Mutations in an antibody Fv directed at a DUF4157 domain-containing protein

The target was a DUF4157 domain-containing protein from Bacteroidota: MIVIVNKYFMRKGFAGITLWPFVILRNKGLKQDPVFLNHERIHYKQQAELLVIPFYIWYFLEFILKYAFYKDPYLTYRNLSFEREAYSHERDLAYCSKRKLWSFTRFLSRKA

The starting Fv, numbered sequentially along each chain, was: VH: QVQLQESGPGLVKPSETLSLTCTVSGFSNYGNSYHWVRQAPGKGLEWLGVIFASGYTNYNTPFTSRLTISVDTSKNQFSLKLSSVTAADTAVYYCARRDEDYNMHWGQGTLVTVSS VL: EIVLTQSPDFQSVTPKEKVTITCRASQSVEKYLHWYQQKPDQSPKLLIKHATQSLSGIPSRFSGSGSGTDFTLTINSLEAEDAATYYCQQDDKLPYTFGQGTKLEIK

In silico complex, binder last:
Amino acid sequence: MIVIVNKYFMRKGFAGITLWPFVILRNKGLKQDPVFLNHERIHYKQQAELLVIPFYIWYFLEFILKYAFYKDPYLTYRNLSFEREAYSHERDLAYCSKRKLWSFTRFLSRKA
Amino acid sequence: QVQLQESGPGLVKPSETLSLTCTVSGFSNYGNSYHWVRQAPGKGLEWLGVIFASGYTNYNTPFTSRLTISVDTSKNQFSLKLSSVTAADTAVYYCARRDEDYNMHWGQGTLVTVSS
Amino acid sequence: EIVLTQSPDFQSVTPKEKVTITCRASQSVEKYLHWYQQKPDQSPKLLIKHATQSLSGIPSRFSGSGSGTDFTLTINSLEAEDAATYYCQQDDKLPYTFGQGTKLEIK
Repeated sequence: MIVIVNKYFMRKGFAGITLWPFVILRNKGLKQDPVFLNHERIHYKQQAELLVIPFYIWYFLEFILKYAFYKDPYLTYRNLSFEREAYSHERDLAYCSKRKLWSFTRFLSRKA
Repeated sequence: QVQLQESGPGLVKPSETLSLTCTVSGFSNYGNSYHWVRQAPGKGLEWLGVIFASGYTNYNTPFTSRLTISVDTSKNQFSLKLSSVTAADTAVYYCARRDEDYNMHWGQGTLVTVSS
Repeated sequence: EIVLTQSPDFQSVTPKEKVTITCRASQSVEKYLHWYQQKPDQSPKLLIKHATQSLSGIPSRFSGSGSGTDFTLTINSLEAEDAATYYCQQDDKLPYTFGQGTKLEIK
């Protein structure tokens, strides 16, 4: 995982994004927030196991399907399987070392 | 325009807990970190600790057992609690915000005196 | 812990002269060294971020240089309003630290 700090890659209001094999952060302080980095590291694992491009296709399609139900962008975002896995485990800094393949599939249903 | 303001008691008795709150106009979780810094009279700046947007905290080594920094996003506030204070804790306390563009915004500071 | 040592501790300077303040880190902080100005009874003010980057609204006479362990703040033509205490600060590694400060006075 290659961490890059570059504010010009991002719009105002965005703190970081995972684009395998890179994690791009808006500023240096985010590298020193281990919970934030772990959240992005979980996305790094998700992208790697789905061979990157299929991850983005799934992410987009899941967003559209769940947006039709939730009708709110933020609520939709928080209920994506990938994001639910990441938010559920971001405080467990050892999670990625013990994460099994396809762990995000446990979060596909609307309910945790 | 981001503004920060410290509030809390200016006088604290030894062995008690010093408690301060910083109110932040335009509070934001994205890319920001929130800091407490103090300055004893006639002395230099001393970094106390940080709370990141995630809620993760890190404290300067001498304070790890006595210091708690917390955030209340619903009130746009973050707080400092320093337990078991002594006269050595008399200082001006500053709250500060490091924004997503890495600018630093400071409160005006509040003097806290530890005296019997 | 990274110790930042500033030099000089104090300097009395004639207006219009060039002033150089140095900051030495006990280990490399790469470019993650920042300069603050603090006037009496005021909050610190960020002048230079990431060793060399001036903030908007900071007079052009202030400049920063250096990387790794040796850093310099330069005031090219000192003005009366520049009388203040200057601090370097690193945030490359936790815990974050400040230098001891350099007090500038006007002769």

All structures and binding outcomes described here were predicted by computation rather than measured.

In the candidate combining VH D101Q with VL D92S/K93M, the predicted interaction with the target was greatly weakened. In the starting Fv, VH Asp101 and VL Asp92 formed salt bridges with target Arg26 and Lys28, respectively, whereas VL Lys93 only grazed target Gln32. The candidate could not be placed reliably, possibly because those basic target residues had lost their acidic partners. The starting Fv remained the parent sequence.

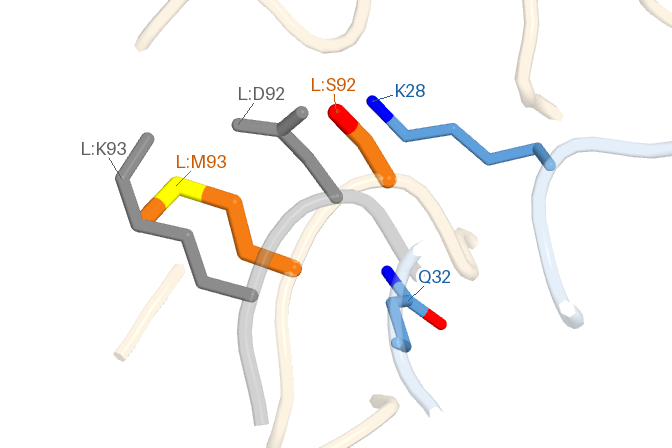
VL D92S/K93M is shown with old side chains in gray, new ones in orange and target Lys28 and Gln32 in blue. These views use one predicted model apiece and draw its polar contacts as dashes; the text counts only contacts that most of the models share.

Introducing VH G31L/Y56R gave much looser predicted binding. In the parent sequence, the VH Gly31 backbone hydrogen-bonded to target Asn27, and VH Tyr56 lay against target Pro34 and Val35. A charged arginine may suit that nonpolar patch poorly, but no dependable model emerged, and the mutations were not separated.

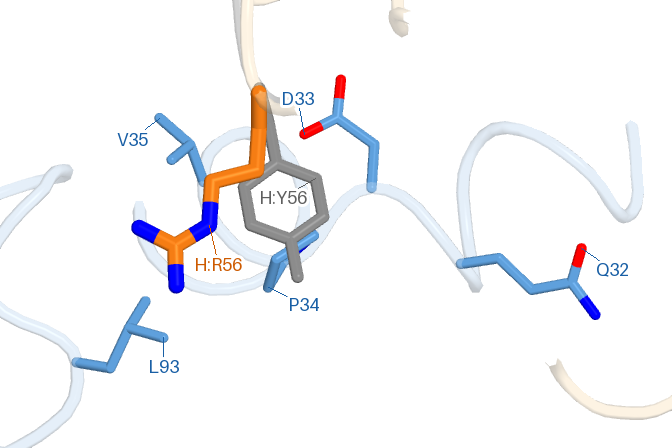
VH Y56R is shown with target Asp33, Pro34 and Val35.

The result for VH E100N with VL L94Q was poorer predicted binding. VH Asn100 still touched target Arg26 and added a hydrogen bond to target Asn27, but lacked the backbone hydrogen bond that the glutamate had made to Arg26. VL residue 94 stayed at the fringe of target Gln32. Removing negative charge beside an arginine may have contributed.

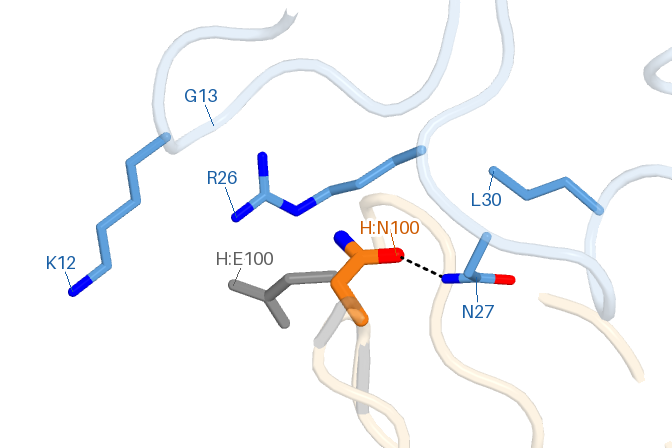
VH E100N is shown near target Lys12, Arg26 and Asn27.

In the VH Y30S/Y56L candidate, the modelled interaction was severely weakened. The mutations removed the rings of VH Tyr30, which had rested on target Gly13, and VH Tyr56, which had covered target Pro34 and Val35. Smaller side chains may have left these surfaces exposed, although the new binding geometry was uncertain.

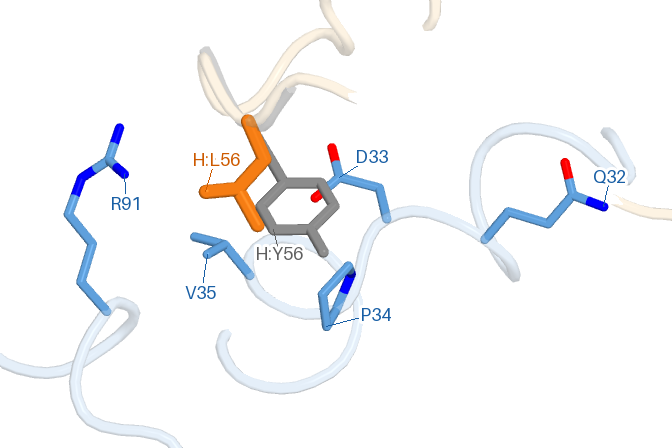
VH Y56L is shown beside target Pro34 and Val35.

Introducing VH S54H with VL L94Y loosened predicted binding. VH His54 kept the serine's contacts with target Asp33, Val35 and Arg91. VL Tyr94 packed against target Gln32 and hydrogen-bonded to its backbone, while VH Phe52 lost contact with that residue. The bulkier side chains may therefore have gained contacts at the expense of the existing fit.

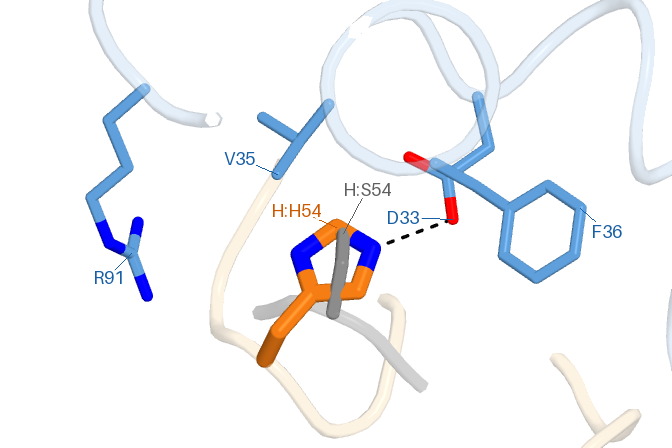
VH S54H is shown with target Asp33, Val35, Phe36 and Arg91.

For VH S54G/Y102L, the prediction was poorer binding. VH Gly54 kept the backbone hydrogen bond to target Arg91 but, having no side chain, lost the hydrogen bond to target Asp33 and the packing against Val35. VH Leu102 reached target Asn27 but no longer Lys28. Either loss could have outweighed a new backbone hydrogen bond between VL Asp92 and target Lys28.

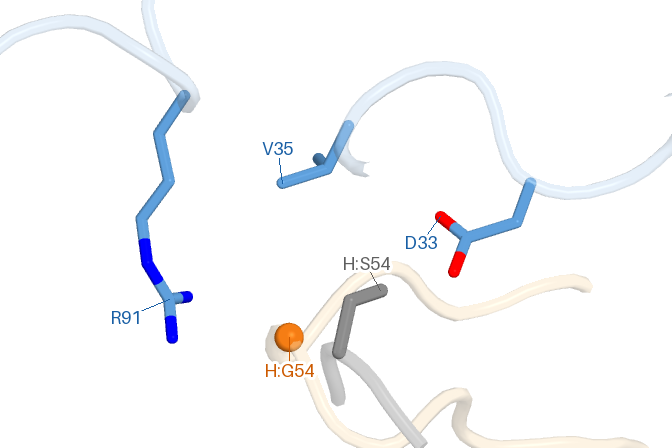
VH S54G is shown with target Asp33, Val35 and Arg91.

In the VH Y30S/S54G/Y56L candidate, the predicted interaction was far weaker, and no reliable complex was obtained. The replaced side chains had packed against target Gly13, Pro34 and Val35 and hydrogen-bonded to target Asp33. Because VH Y30S/Y56L had already fared similarly, the glycine's effect could not be judged.

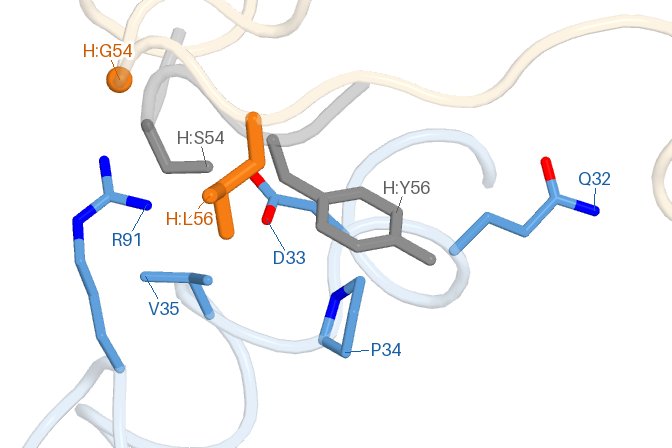
VH S54G/Y56L is overlaid on the parent sequence's pose, with target Asp33, Pro34, Val35 and Arg91.

Combining VH Y30S with VL D92F produced much looser predicted binding. This removed both the ring that met target Gly13 and the carboxylate paired with target Lys28. Phenylalanine cannot replace a salt bridge, which offered a plausible explanation, though the model was too uncertain to confirm it.

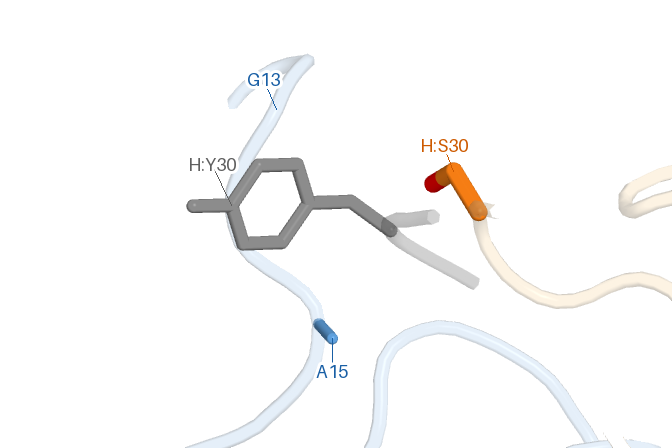
VH Y30S is shown near target Gly13 and Ala15.

The outcome for VH S54R/Y102R was poorer predicted binding. VH Arg54 gained a salt bridge to target Glu90 and contact with Phe36, but gave up the hydrogen bonds to target Asp33 and Arg91. VH Arg102 lacked the tyrosine's contact with target Lys28, and VH Tyr56 lost target Val35. The new ion pair apparently did not compensate.

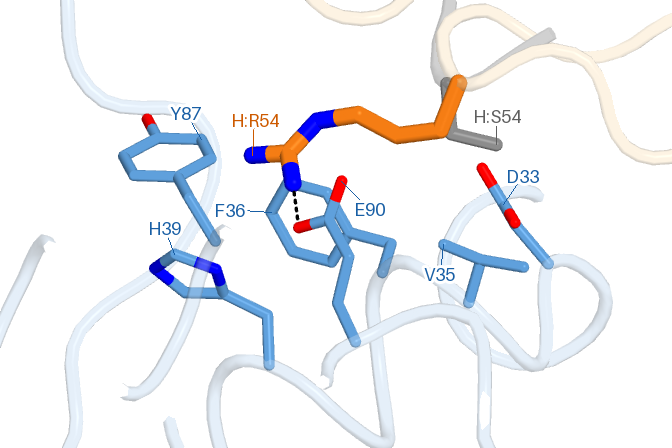
VH S54R is shown with target Asp33, Val35, Phe36 and Glu90.

In the candidate pairing VH S54T with VL Y96N, the predicted interaction was strengthened. VH Thr54 preserved the serine's contacts and added packing against target Asp33 and Phe36, consistent with keeping a hydroxyl while gaining a methyl group. VL Asn96 lost the tyrosine's contacts with target Gln32, but VL Leu94 now packed there, and VL Asp92 gained a backbone hydrogen bond to target Lys28. This candidate became the parent sequence.

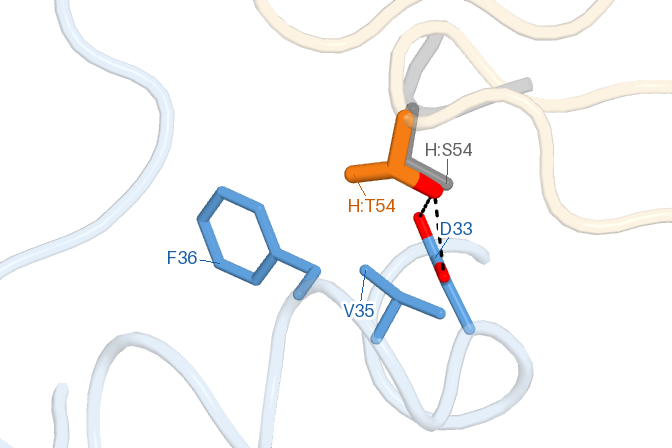
VH S54T is shown with target Asp33, Val35 and Phe36.

Introducing VH Y30W/F52V with VL Y32F made predicted binding much looser. In the parent sequence, VH Tyr30 contacted target Gly13, VH Phe52 lay across target Gln32 and Asp33, and VL Tyr32 leaned on target Lys28. Valine may have been too small to replace the phenyl ring, but without a trustworthy structure the cause remained open.

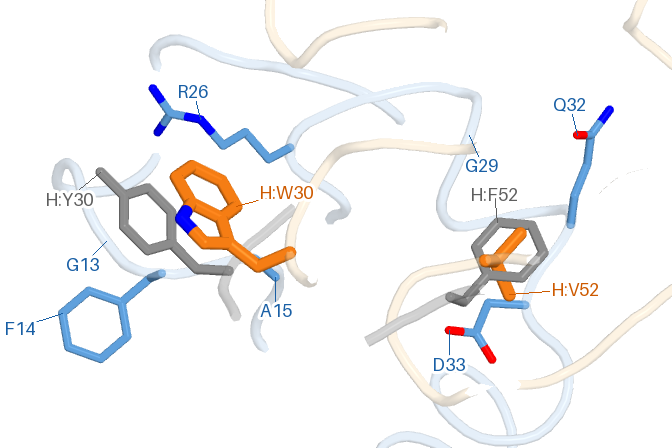
VH Y30W/F52V is shown with target Gly13, Ala15, Gln32 and Asp33.

For VH D99Q/Y102N, the computed result was poorer binding. VH Asp99 had only brushed target Asn27, whereas VH Tyr102 had packed against target Asn27 and Gly29. Neither replacement made a persistent contact. VH Glu100 also lost its backbone hydrogen bond to target Asn27, and VH Asp101 its salt bridge to target Arg26, suggesting a wider disturbance of CDR-H3.

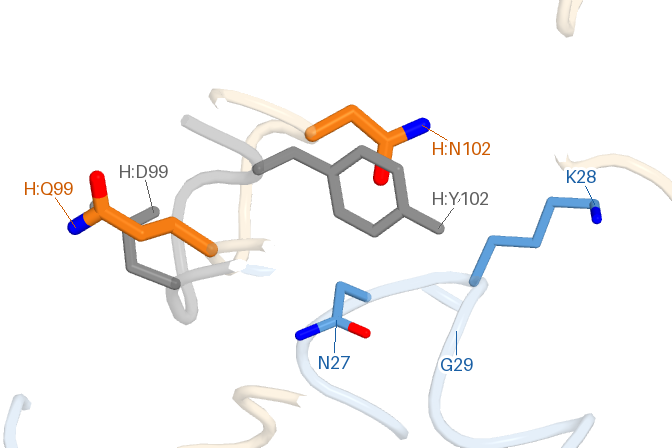
VH D99Q/Y102N is shown with target Asn27, Lys28 and Gly29.

In the candidate carrying VH F52N and VL L94Q, the modelled interaction was weakened. VH Asn52 exchanged aromatic packing against target Gln32 and Asp33 for a hydrogen bond to Asp33, and VH Tyr56 lost contact with target Val35. VL Gln94 met target Gln32 as the leucine had. Lost packing was a plausible cause, although VL L94Q had also appeared in an earlier unfavorable candidate.

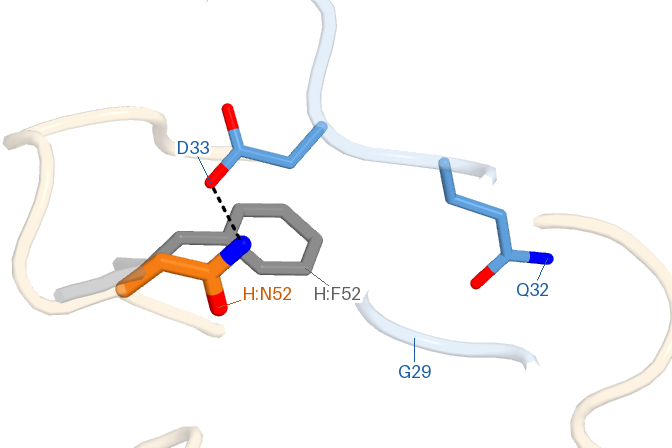
VH F52N is shown with target Gly29, Gln32 and Asp33.

Introducing VH N32D/A53S with VL N96Y left predicted binding about steady. Neither VH position engaged the target before or after. The restored VL Tyr96 regained its hydrogen bond and packing with target Gln32, while VH Gly31 lost its backbone bond to target Asn27. This hinted that the earlier gain owed more to VH Thr54 than to VL Asn96. The parent sequence was retained.

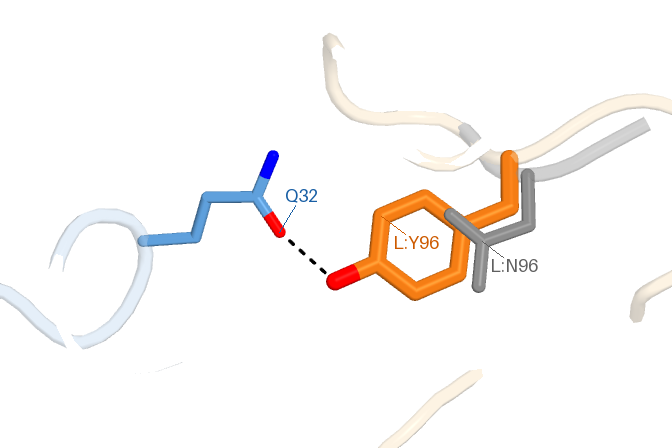
VL N96Y is shown beside target Gln32.

The result for VH G31I with VL D91T was improved predicted binding. VH Ile31 traded the glycine's backbone hydrogen bond to target Asn27 for packing against target Gly13, Phe14 and Ala15, a nonpolar stretch suited to an aliphatic side chain. VL Thr91 kept the backbone hydrogen bond to target Gln32. VH Tyr30 left target Gly13, while VH Glu100 gained a hydrogen bond to that residue's backbone and a salt bridge to target Arg26. The benefit may thus have been partly indirect. Both mutations entered the parent sequence.

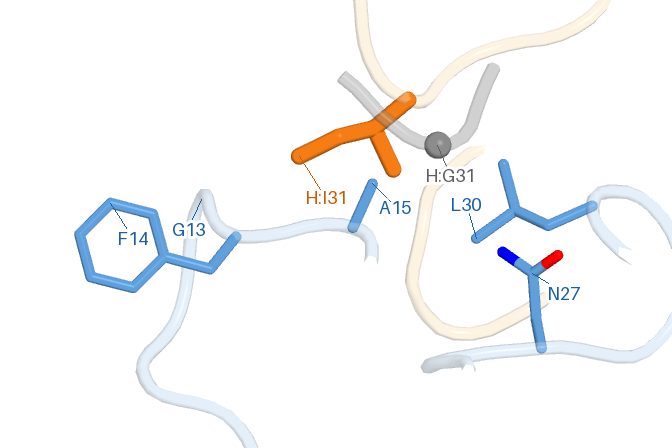
VH G31I is shown with target Gly13, Phe14, Ala15 and Asn27.

In the VH Y30R/I31A/Y102E candidate, the predicted interaction was strengthened. VH Tyr30 had made only glancing contacts, whereas Arg30 packed against target Phe36 and formed a salt bridge with target Glu90. The smaller VH Ala31 kept only target Ala15 from the nonpolar stretch but recovered the backbone hydrogen bond to Asn27. VH Glu102 still lay against target Asn27 and hydrogen-bonded to the backbone of target Lys28 instead of Gly29. The new ion pair may have helped, but no mutation was isolated. All three were carried into the parent sequence.

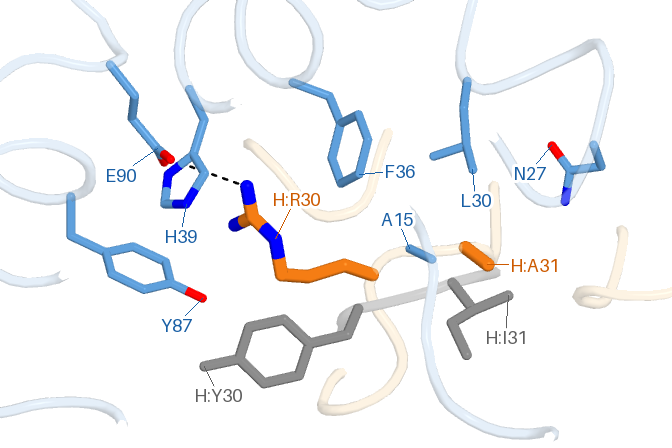
VH Y30R/I31A is shown with target Ala15, Asn27, Phe36 and Glu90.

Introducing VH N29S/A53G/E102Y gave essentially steady predicted binding. VH residue 29 remained marginal to target Gly13, and VH residue 53 made no lasting contact. VH Tyr102 kept the packing against target Asn27 and moved the hydrogen bond back to the target Gly29 backbone, apparently an even exchange. The parent sequence was unchanged.

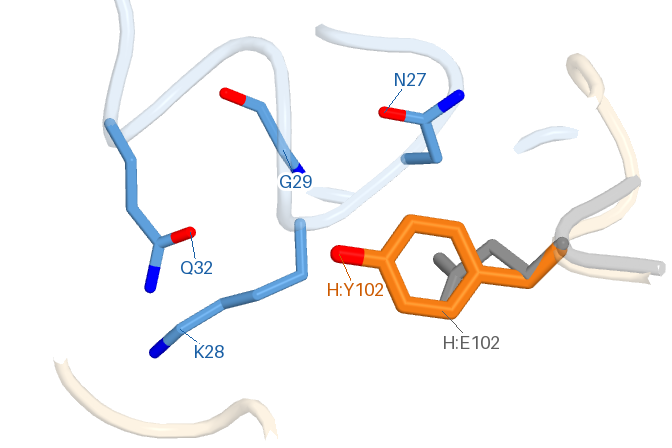
VH E102Y is shown with target Asn27, Lys28 and Gly29.

For VH A53G/E102Y with VL S54L, predicted binding was largely unaffected. VH Tyr102 repeated the same exchange, and neither VH residue 53 nor VL residue 54 engaged the target. VH Arg30 lost its packing against target Phe36, and VH Tyr56 against target Asp33, suggesting that those contacts were dispensable here. These mutations were not adopted.

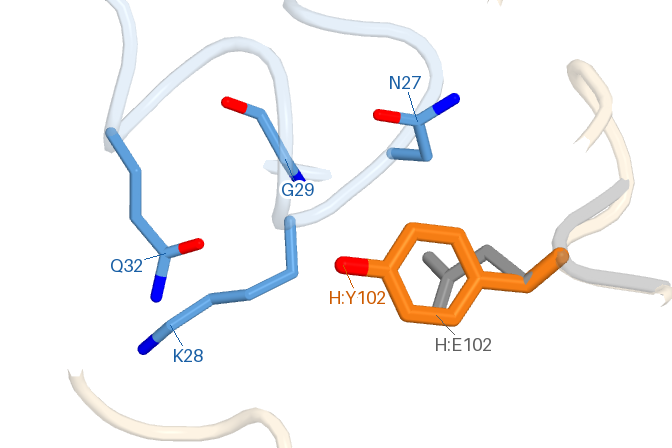
VH E102Y is shown near target Asn27, Lys28, Gly29 and Gln32.

The best design overall, predicted to bind far better than the starting Fv, carried VH Y30R/G31A/S54T/Y102E and VL D91T/Y96N: VH: QVQLQESGPGLVKPSETLSLTCTVSGFSNRANSYHWVRQAPGKGLEWLGVIFATGYTNYNTPFTSRLTISVDTSKNQFSLKLSSVTAADTAVYYCARRDEDENMHWGQGTLVTVSS VL: EIVLTQSPDFQSVTPKEKVTITCRASQSVEKYLHWYQQKPDQSPKLLIKHATQSLSGIPSRFSGSGSGTDFTLTINSLEAEDAATYYCQQTDKLPNTFGQGTKLEIK

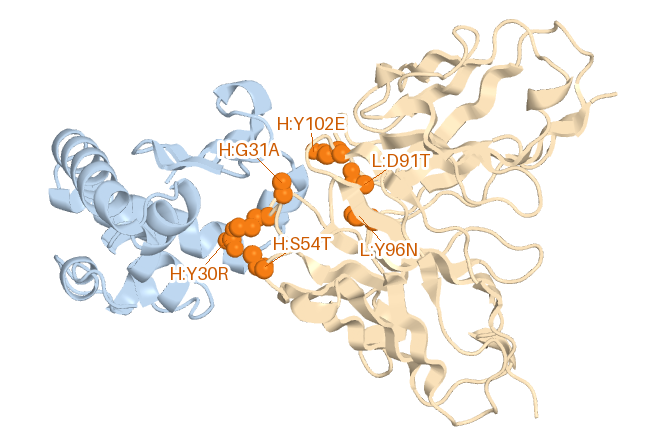
The final complex is shown with the target in pale blue, the Fv in pale orange and side chains that differ from the start as orange spheres.

Taken together, the predictions favored a binder that matched the target's charges and covered its surface from Gln32 to Phe36, although every preference was inferred from combined mutations. Acidic VH Glu100, VH Asp101 and VL Asp92 faced the target's basic Lys12, Arg26 and Lys28, while the long, basic VH Arg30 reached target Glu90. Aromatic VH Phe52 and Tyr56 supplied packing, and the small hydroxyl-bearing VH Thr54 combined a hydrogen bond to target Asp33 with nonpolar contact. VH position 31 accommodated alanine or isoleucine against target Ala15, and VH position 102 accepted glutamate or tyrosine, each able to pack against target Asn27 and bond to the nearby backbone. Target Gln32 was held by the backbone of VL residues 91 and 92 and by VL Leu94.

The predictions disfavored candidates that neutralized the acids at VH 100, VH 101 or VL 92, removed the rings at VH 52 or 56, or replaced VL Leu94 with glutamine or tyrosine. They also went against combinations containing serine or tryptophan at VH 30, glycine or a bulky residue at VH 54, and leucine, arginine or asparagine at VH 102.